The nanobody covers a stretch of β-strands and adjoining loops on a DUF3024 domain-containing protein from Acidiferrobacter. This surface mixes aromatic and aliphatic side chains with charged ones and exposed backbone groups.

The target sequence, possibly one domain of the protein, is: MNDLVAPPIHPNDVDRRRILRLLKNRRRYRYVTPTVLPGPEGYIVRSPCCSRTVDSAGGVIDVAWLRFRSGHNVWHLYRRDHITDAWVIQSAQPSLAEAVAELNDDPARVYWA

The starting nanobody is: QVQLQESGGGLVQAGGSLRLSCAASERTSWISAIGWFRQAPGREREFLAQITLKRGSTYYAESVKDRTTISRDNAKNTVYLEMNNLNADDTGIYFCAAGLFGSSSDAEDYFYWGQGTQVTVSS

This is the structural model for those sequences.
Amino acid sequence: MNDLVAPPIHPNDVDRRRILRLLKNRRRYRYVTPTVLPGPEGYIVRSPCCSRTVDSAGGVIDVAWLRFRSGHNVWHLYRRDHITDAWVIQSAQPSLAEAVAELNDDPARVYWA
Amino acid sequence: QVQLQESGGGLVQAGGSLRLSCAASERTSWISAIGWFRQAPGREREFLAQITLKRGSTYYAESVKDRTTISRDNAKNTVYLEMNNLNADDTGIYFCAAGLFGSSSDAEDYFYWGQGTQVTVSS
């Protein structure tokens, strides 16, 4: 399958479902069920919130934006700054799997807040 | 999929005012801001104003700051642009656009665009 020449267009449903499956390997917050939505040039990951400073009612927040940069063939991973409500670039990764792995590990604790 | 629709354009007399509306087809929490741009014939697209949807913070281009107001009604998923003291240089197509970043006047930072509404200023 991956030996085809033409790159996929993002977002698409196959990769959206792949991201959802890969999120099962996250280090923390495994008791909640995240969702993956189509977003600009990629995907938006949302999750029930565990932080009272972000959402005191414990609602659903935006966790990450996975954006494919076709000109550079890389994945940009953004975090949501819940104070300014802006998306802030956090890293660039060579593959979707590596971008989701960083999201799952969240070593700086900036995605799943 | 986010769809934006501008309305309120048309013919306006010089010295008059415009009030444009930007309606979003659905509520999306992950969109950070709505901006307004315009494009006159033969010119590049020009940033006018931006409003952030959660906090309502506004950002204006210096050239129009003194006569322009951007506002929002989140219950209606609608953002408004009001501009006073219009002149012939204000003629053009006015676009609203949705972005994911804070204060930005760069059109490349906006990912969803309306089809535009024509504003024509006559003397």

Residues are numbered sequentially along each chain, not by an antibody scheme. All structures and binding effects here are computational predictions that experiments would have to confirm. Each step makes replacements in the template, meaning the best design so far, and is compared with it. Residues belong to the binder unless marked as the target's.

## Step 1: positions 32 and 100

With S32→Y + L100→F, the nanobody is predicted to bind far more weakly. In the template, S32 in CDR1 hydrogen-bonds to the backbone of target D85. L100 in CDR3 rests against target P40, W65 and W87, and shares a backbone hydrogen bond with that last residue. The variant has no reliable docked position. Either new ring may crowd a close-fitting site, but their effects cannot be separated.

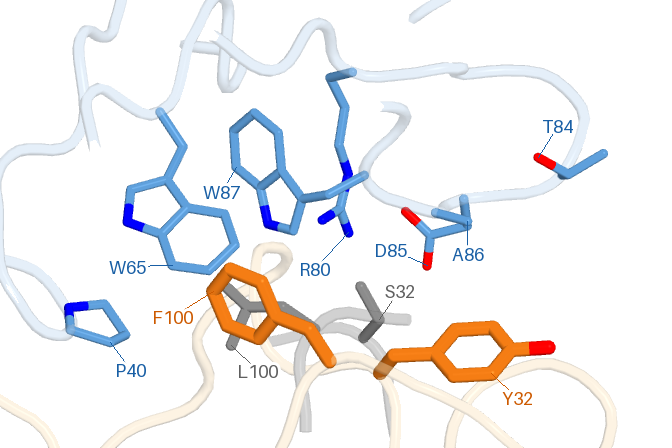
L100→F and S32→Y near target P40, W65, D85 and W87, with old side chains in gray, new ones in orange and target residues in blue. Throughout, dashed lines are the polar contacts of just the one model drawn; the description keeps to bonds found in a majority of the models.

## Step 2: positions 31 and 32

The CDR1 pair I31→N + S32→K lowers predicted affinity sharply. I31 only grazes target R80 and D85, while S32 bonds to the backbone of the latter. Lysine might seem a good partner for an aspartate, but its long chain is a poor substitute for a short hydroxyl reaching the backbone. That explanation is tentative, since no dependable complex emerges and I31 changes too.

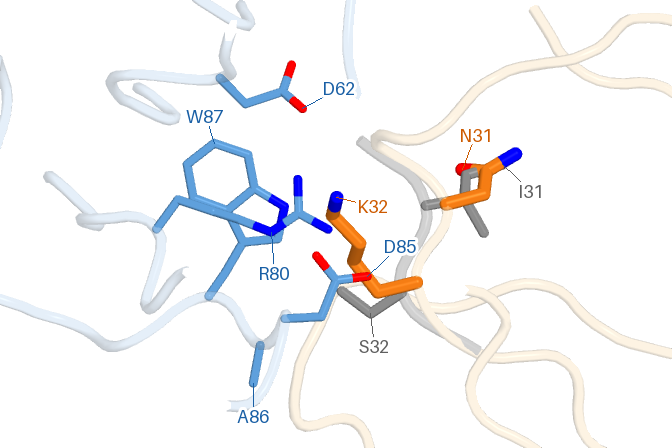
S32→K and I31→N, overlaid on the template's pose, near target R80, D85 and W87.

## Step 3: positions 30 and 102

W30→Y + G102→M is predicted to bind more tightly. In CDR1, W30 lies against target P40, I44 and W87. Tyrosine keeps the latter two contacts and the backbone hydrogen bond to target W87. In CDR3, G102 only brushes target A86, whereas methionine settles against both target D85 and A86.

The added packing plausibly outweighs the loss of the target P40 contact and of L100's backbone bond, although neither replacement is tested alone. This variant becomes the template.

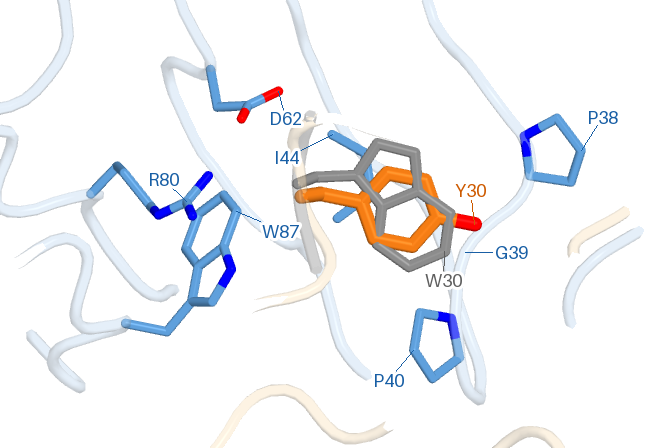
W30→Y beside target P40, I44 and W87.

## Step 4: positions 34 and 101

Predicted affinity is essentially unchanged by I34→V + F101→L. Neither residue at CDR1 position 34 makes lasting contact with the target. In CDR3, leucine meets target W65 and Y78 just as phenylalanine does, suggesting that this patch can accept a nonaromatic partner. Elsewhere, D109 gains a salt bridge to target R67 and S29 loses its hydrogen bond to target R46. The template stays.

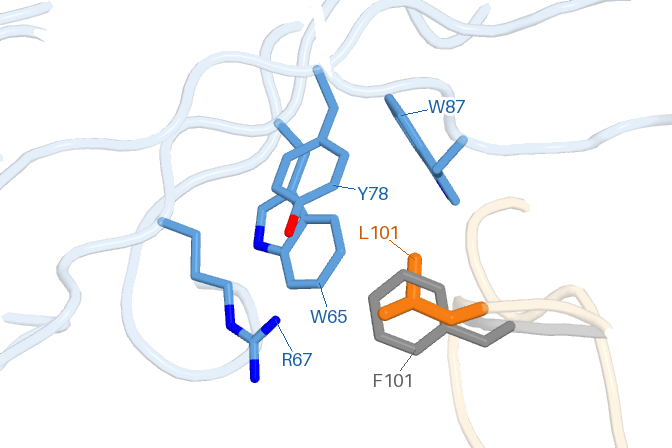
F101→L beside target W65, R67 and Y78.

## Step 5: positions 100, 101 and 112

Predicted affinity decreases greatly with L100→N + F101→L + Y112→P, all in CDR3. The template's contacts from these positions to target P40, W65, Y78 and W87 give way to an uncertain pose. Since L101 is tolerated in step 4, suspicion falls on the other two. Asparagine puts a polar amide into a hydrophobic site, while proline removes the aromatic ring lying on target P40 and constrains the backbone.

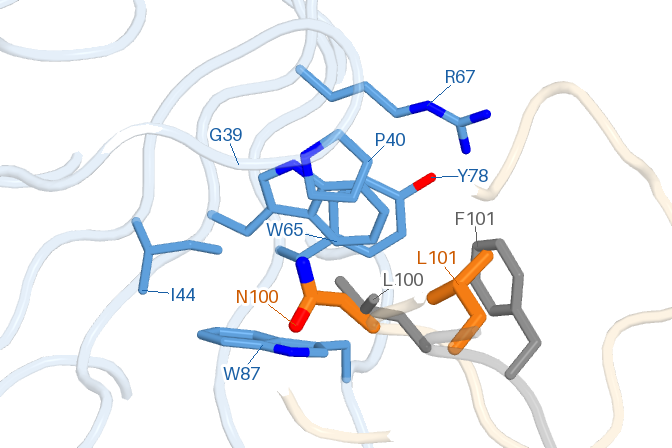
L100→N and F101→L near target P40, W65, Y78 and W87.

## Step 6: positions 101 and 102

The CDR3 variant F101→W + M102→H is predicted to bind much more weakly. Tryptophan keeps the packing against target W65 and Y78 and also reaches target W87. Histidine holds on to target A86 but loses methionine's contact with target D85. These modest shifts do not explain so large a drop, and they show that touching more residues need not improve a design.

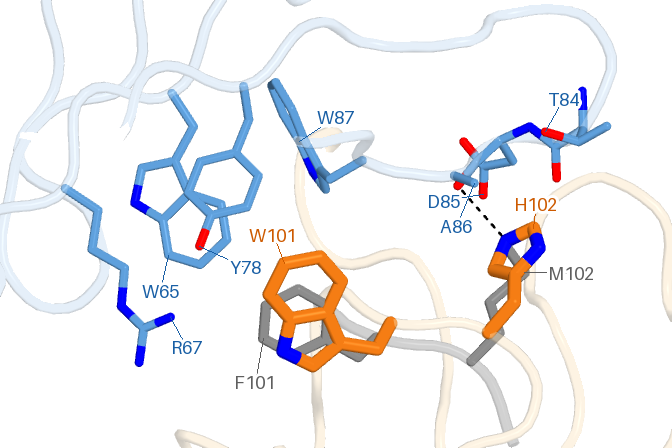
F101→W and M102→H near target W65, Y78, D85, A86 and W87.

## Step 7: positions 32, 100 and 111

For S32→D + L100→G + F111→I, predicted affinity is far lower. No trustworthy pose is found, and each replacement could contribute. Aspartate brings negative charge near target D85, and glycine removes the side chain that fills the space between target P40, W65 and W87. Isoleucine takes away the CDR3 ring that lies across target P40, W65 and R67.

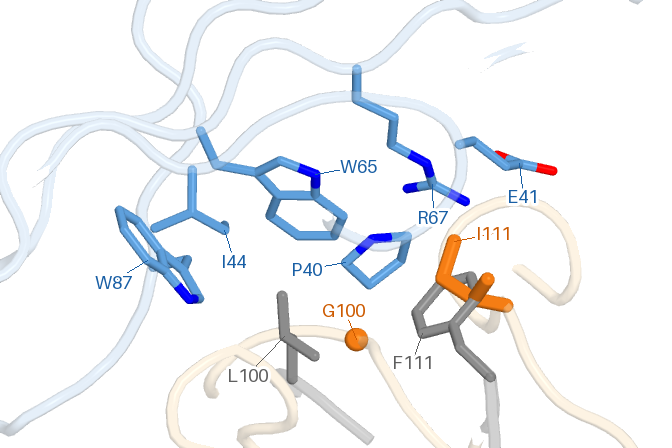
F111→I and L100→G near target P40, W65, R67 and W87.

## Step 8: positions 30, 55 and 100

Y30→M + R55→N + L100→M brings a large decrease in predicted affinity. M30 retains the contact with target I44 and the backbone bond to target W87, but no longer packs against that tryptophan. In CDR2, the shorter asparagine loses R55's hydrogen bond to the backbone of target I83. M100 keeps all of leucine's partners.

S29 also loses its bond to target D62, and M102 its contact with target D85. Several losses around the interface may be adding up.

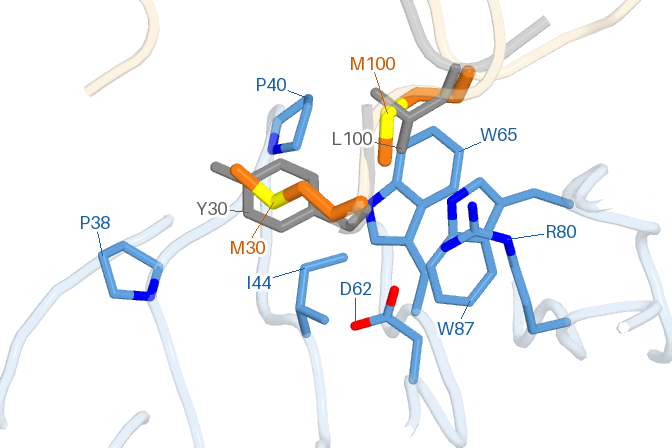
Y30→M and L100→M near target P40, I44, W65 and W87.

## Step 9: positions 29, 30 and 112

After S29→R + Y30→I + Y112→R, the design is predicted to bind far more weakly. In the template, S29 in CDR1 hydrogen-bonds to target R46 and D62, with a backbone bond to target R80. Arginine would bring bulk and positive charge close to two target arginines. The other replacements remove rings from target I44, W87 and P40. With no reliable pose, these remain possible causes only.

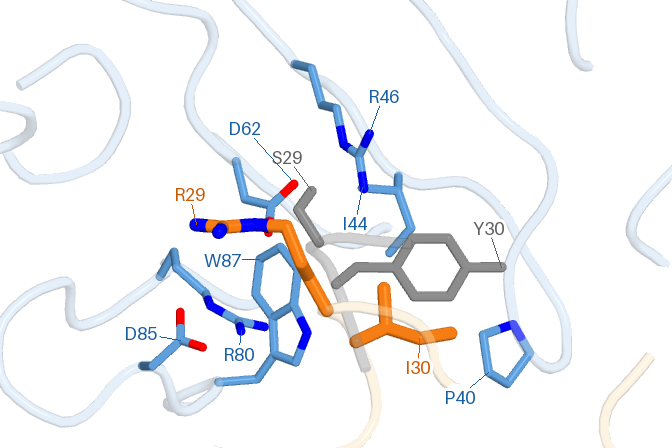
Y30→I and S29→R near target I44, R46, D62, R80 and W87.

## Step 10: positions 32, 55 and 112

Predicted affinity falls steeply with S32→G + R55→F + Y112→F. Glycine and phenylalanine lack the side-chain groups to replace the hydrogen bonds from S32 and R55 to the backbone of target D85 and I83. F112 keeps a ring that could still cover target P40, making it the mildest change chemically. The variant cannot be placed with confidence, so the blame is unresolved.

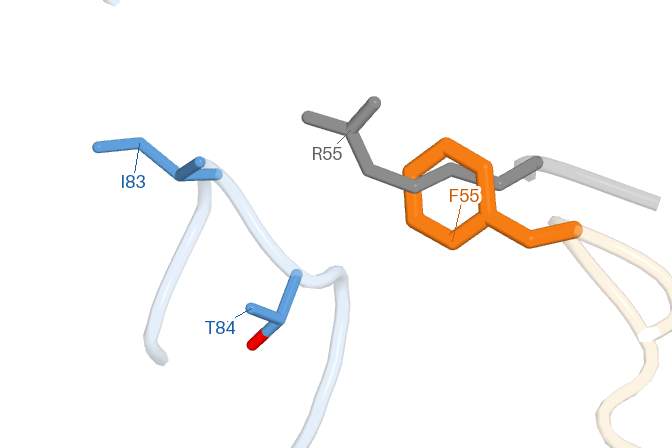
R55→F beside target I83 and T84.

## Step 11: positions 30, 32 and 111

Y30→R + S32→W + F111→W gives a much lower predicted affinity. Arginine places a charge where Y30 meets target I44 and W87, and the tryptophans enlarge the side chains facing target D85 and the target's P40, W65 and R67 patch. The docking is again uncertain. Larger, smaller and charged substitutes for S32 have now all accompanied this result, hinting that serine's small hydroxyl matters, though it is never changed alone.

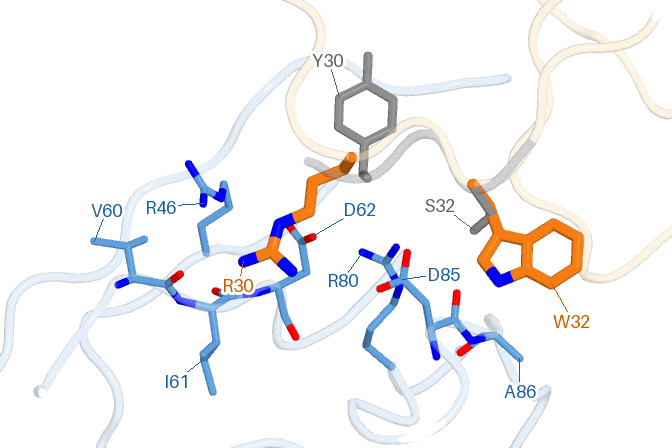
Y30→R and S32→W, overlaid on the template's pose, near target R46, D62, R80 and D85.

## Step 12: positions 28 and 101

With T28→P + F101→L, predicted affinity stays about the same. CDR1 position 28 makes no lasting target contact as either residue, and L101 again covers target W65 and Y78. D109 gains the salt bridge to target R67. This may offset the loss of three contacts: S29 with target R46, R55 with the backbone of target I83, and M102 with target D85. The template is kept.

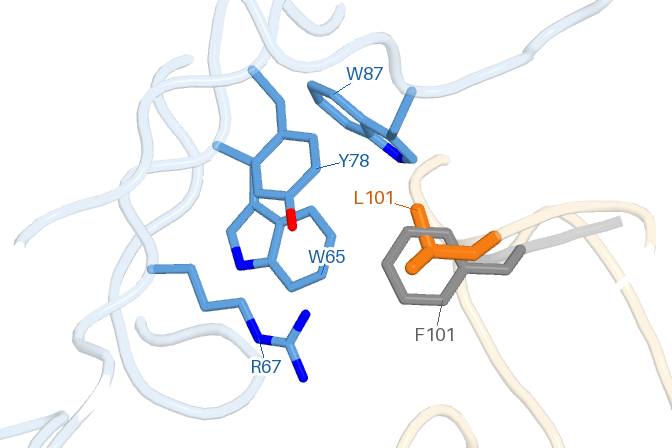
F101→L with target W65, Y78 and W87.

## Step 13: positions 29, 30 and 111

The combination S29→T + Y30→R + F111→P is predicted to bind much more weakly. Threonine keeps a hydroxyl, but its methyl group could crowd the hydrogen bonds to target R46 and D62. The more drastic changes remove the aromatic rings that meet target I44 and W87 on one side and target P40, W65 and R67 on the other. No convincing pose remains, so threonine itself cannot be judged.

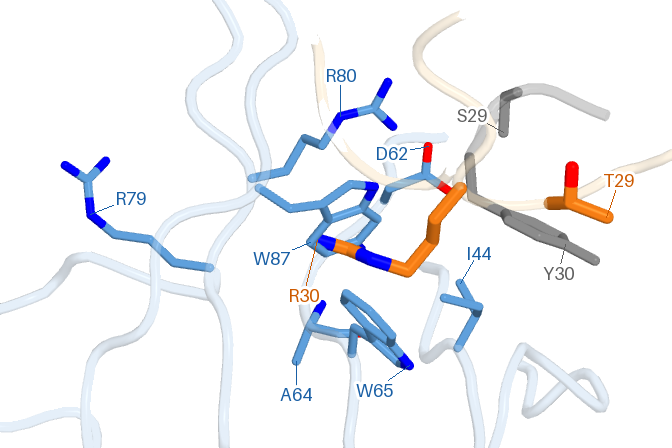
Y30→R and S29→T, overlaid on the template's pose, near target I44, D62, R80 and W87.

## Step 14: positions 101 and 107

Predicted affinity decreases with F101→L + A107→L. L101 preserves the packing on target W65 and Y78, and CDR3 position 107 has no stable target contact before or after. M102 loses target D85, as in step 12, but here no new salt bridge appears in exchange. L107 may affect the loop's shape, though the contacts do not settle the cause.

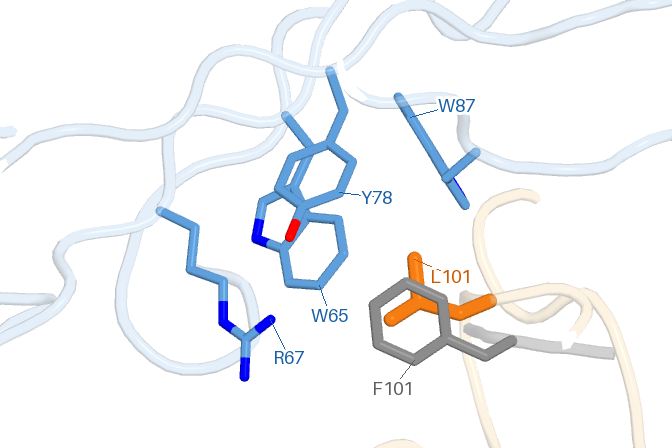
F101→L among target W65, R67, Y78 and W87.

## Step 15: positions 33, 101 and 107

With A33→V + F101→L + A107→L, predicted affinity increases. L101 still meets target W65 and Y78, while neither V33 in CDR1 nor L107 makes steady contact with the target. The gains lie elsewhere in CDR3: E108 forms a salt bridge with target R69 and a backbone hydrogen bond to target R67, and D109 forms a salt bridge with target R67. The three contacts lost in step 12 are lost here too.

This variant differs from step 14 only by A33→V, so valine makes the difference in this background. Its effect appears indirect, perhaps through internal packing that turns the acidic part of CDR3 toward the target's arginines. All three replacements enter the template.

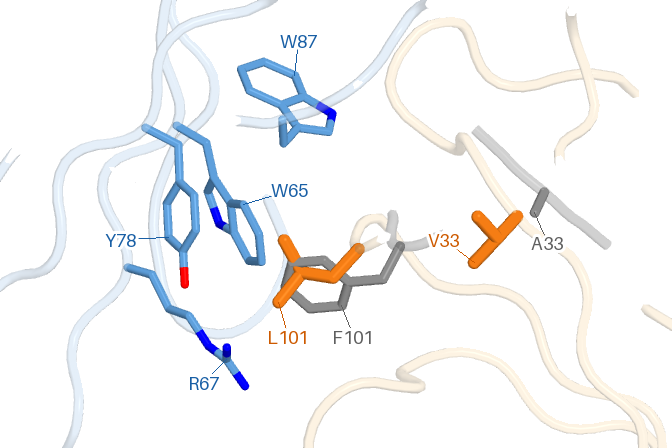
F101→L and A33→V, shown with target W65, R67, Y78 and W87.

## Step 16: positions 100 and 112

L100→R + Y112→D leaves predicted affinity far lower. Both template residues lie against target P40, and L100 also meets target W65 and W87. Charged groups are costly to bury against such nonpolar surfaces, which may explain why the variant has no dependable pose. The template stands.

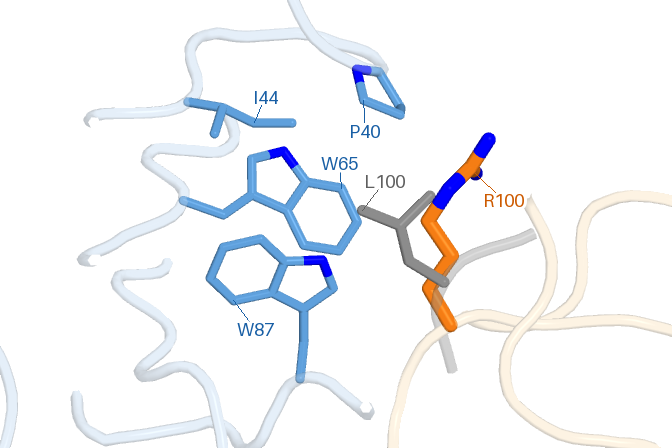
L100→R near target P40, I44, W65 and W87.

## The resulting design

The best design comes from step 15 and carries W30→Y + A33→V + F101→L + G102→M + A107→L. It has a confidently modelled interface and is predicted to bind far more tightly than the starting nanobody.

Its sequence is: QVQLQESGGGLVQAGGSLRLSCAASERTSYISVIGWFRQAPGREREFLAQITLKRGSTYYAESVKDRTTISRDNAKNTVYLEMNNLNADDTGIYFCAAGLLMSSSDLEDYFYWGQGTQVTVSS

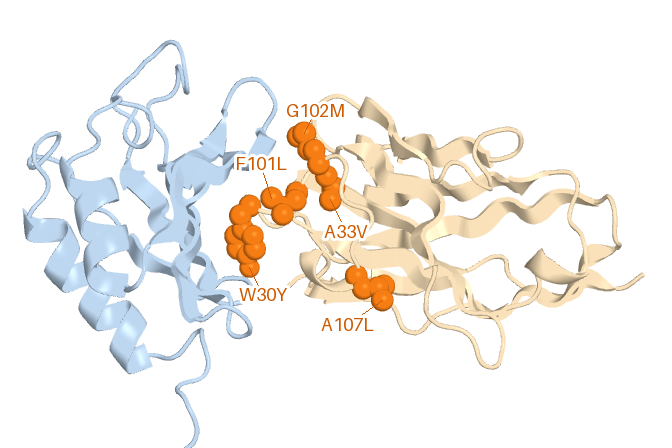
The whole final complex, with the target in pale blue, the binder in pale orange and side chains that differ from the start as orange spheres.

The predictions favor hydrophobic coverage of target P40, I44, W65, Y78 and W87. Aromatic residues at 30, 111 and 112 and leucine at 100 provide most of it. Position 101 accepts leucine or phenylalanine, and M102 extends the packing to target A86.

Around this center, they favor small hydroxyl side chains at 29 and 32, bonded to target D62 and the backbone of target D85. K54 in CDR2 adds a salt bridge to target D85 and hydrogen bonds to the backbone of target H82 and I83. Acidic residues at 108 and 109 pair with target R69 and R67, apparently helped by valine at 33.

The predictions argue against charges in the hydrophobic center, loss of its aromatic rings, and replacement of S32 or L100. Because those changes always come in combinations, these are patterns across designs and not isolated effects of single residues.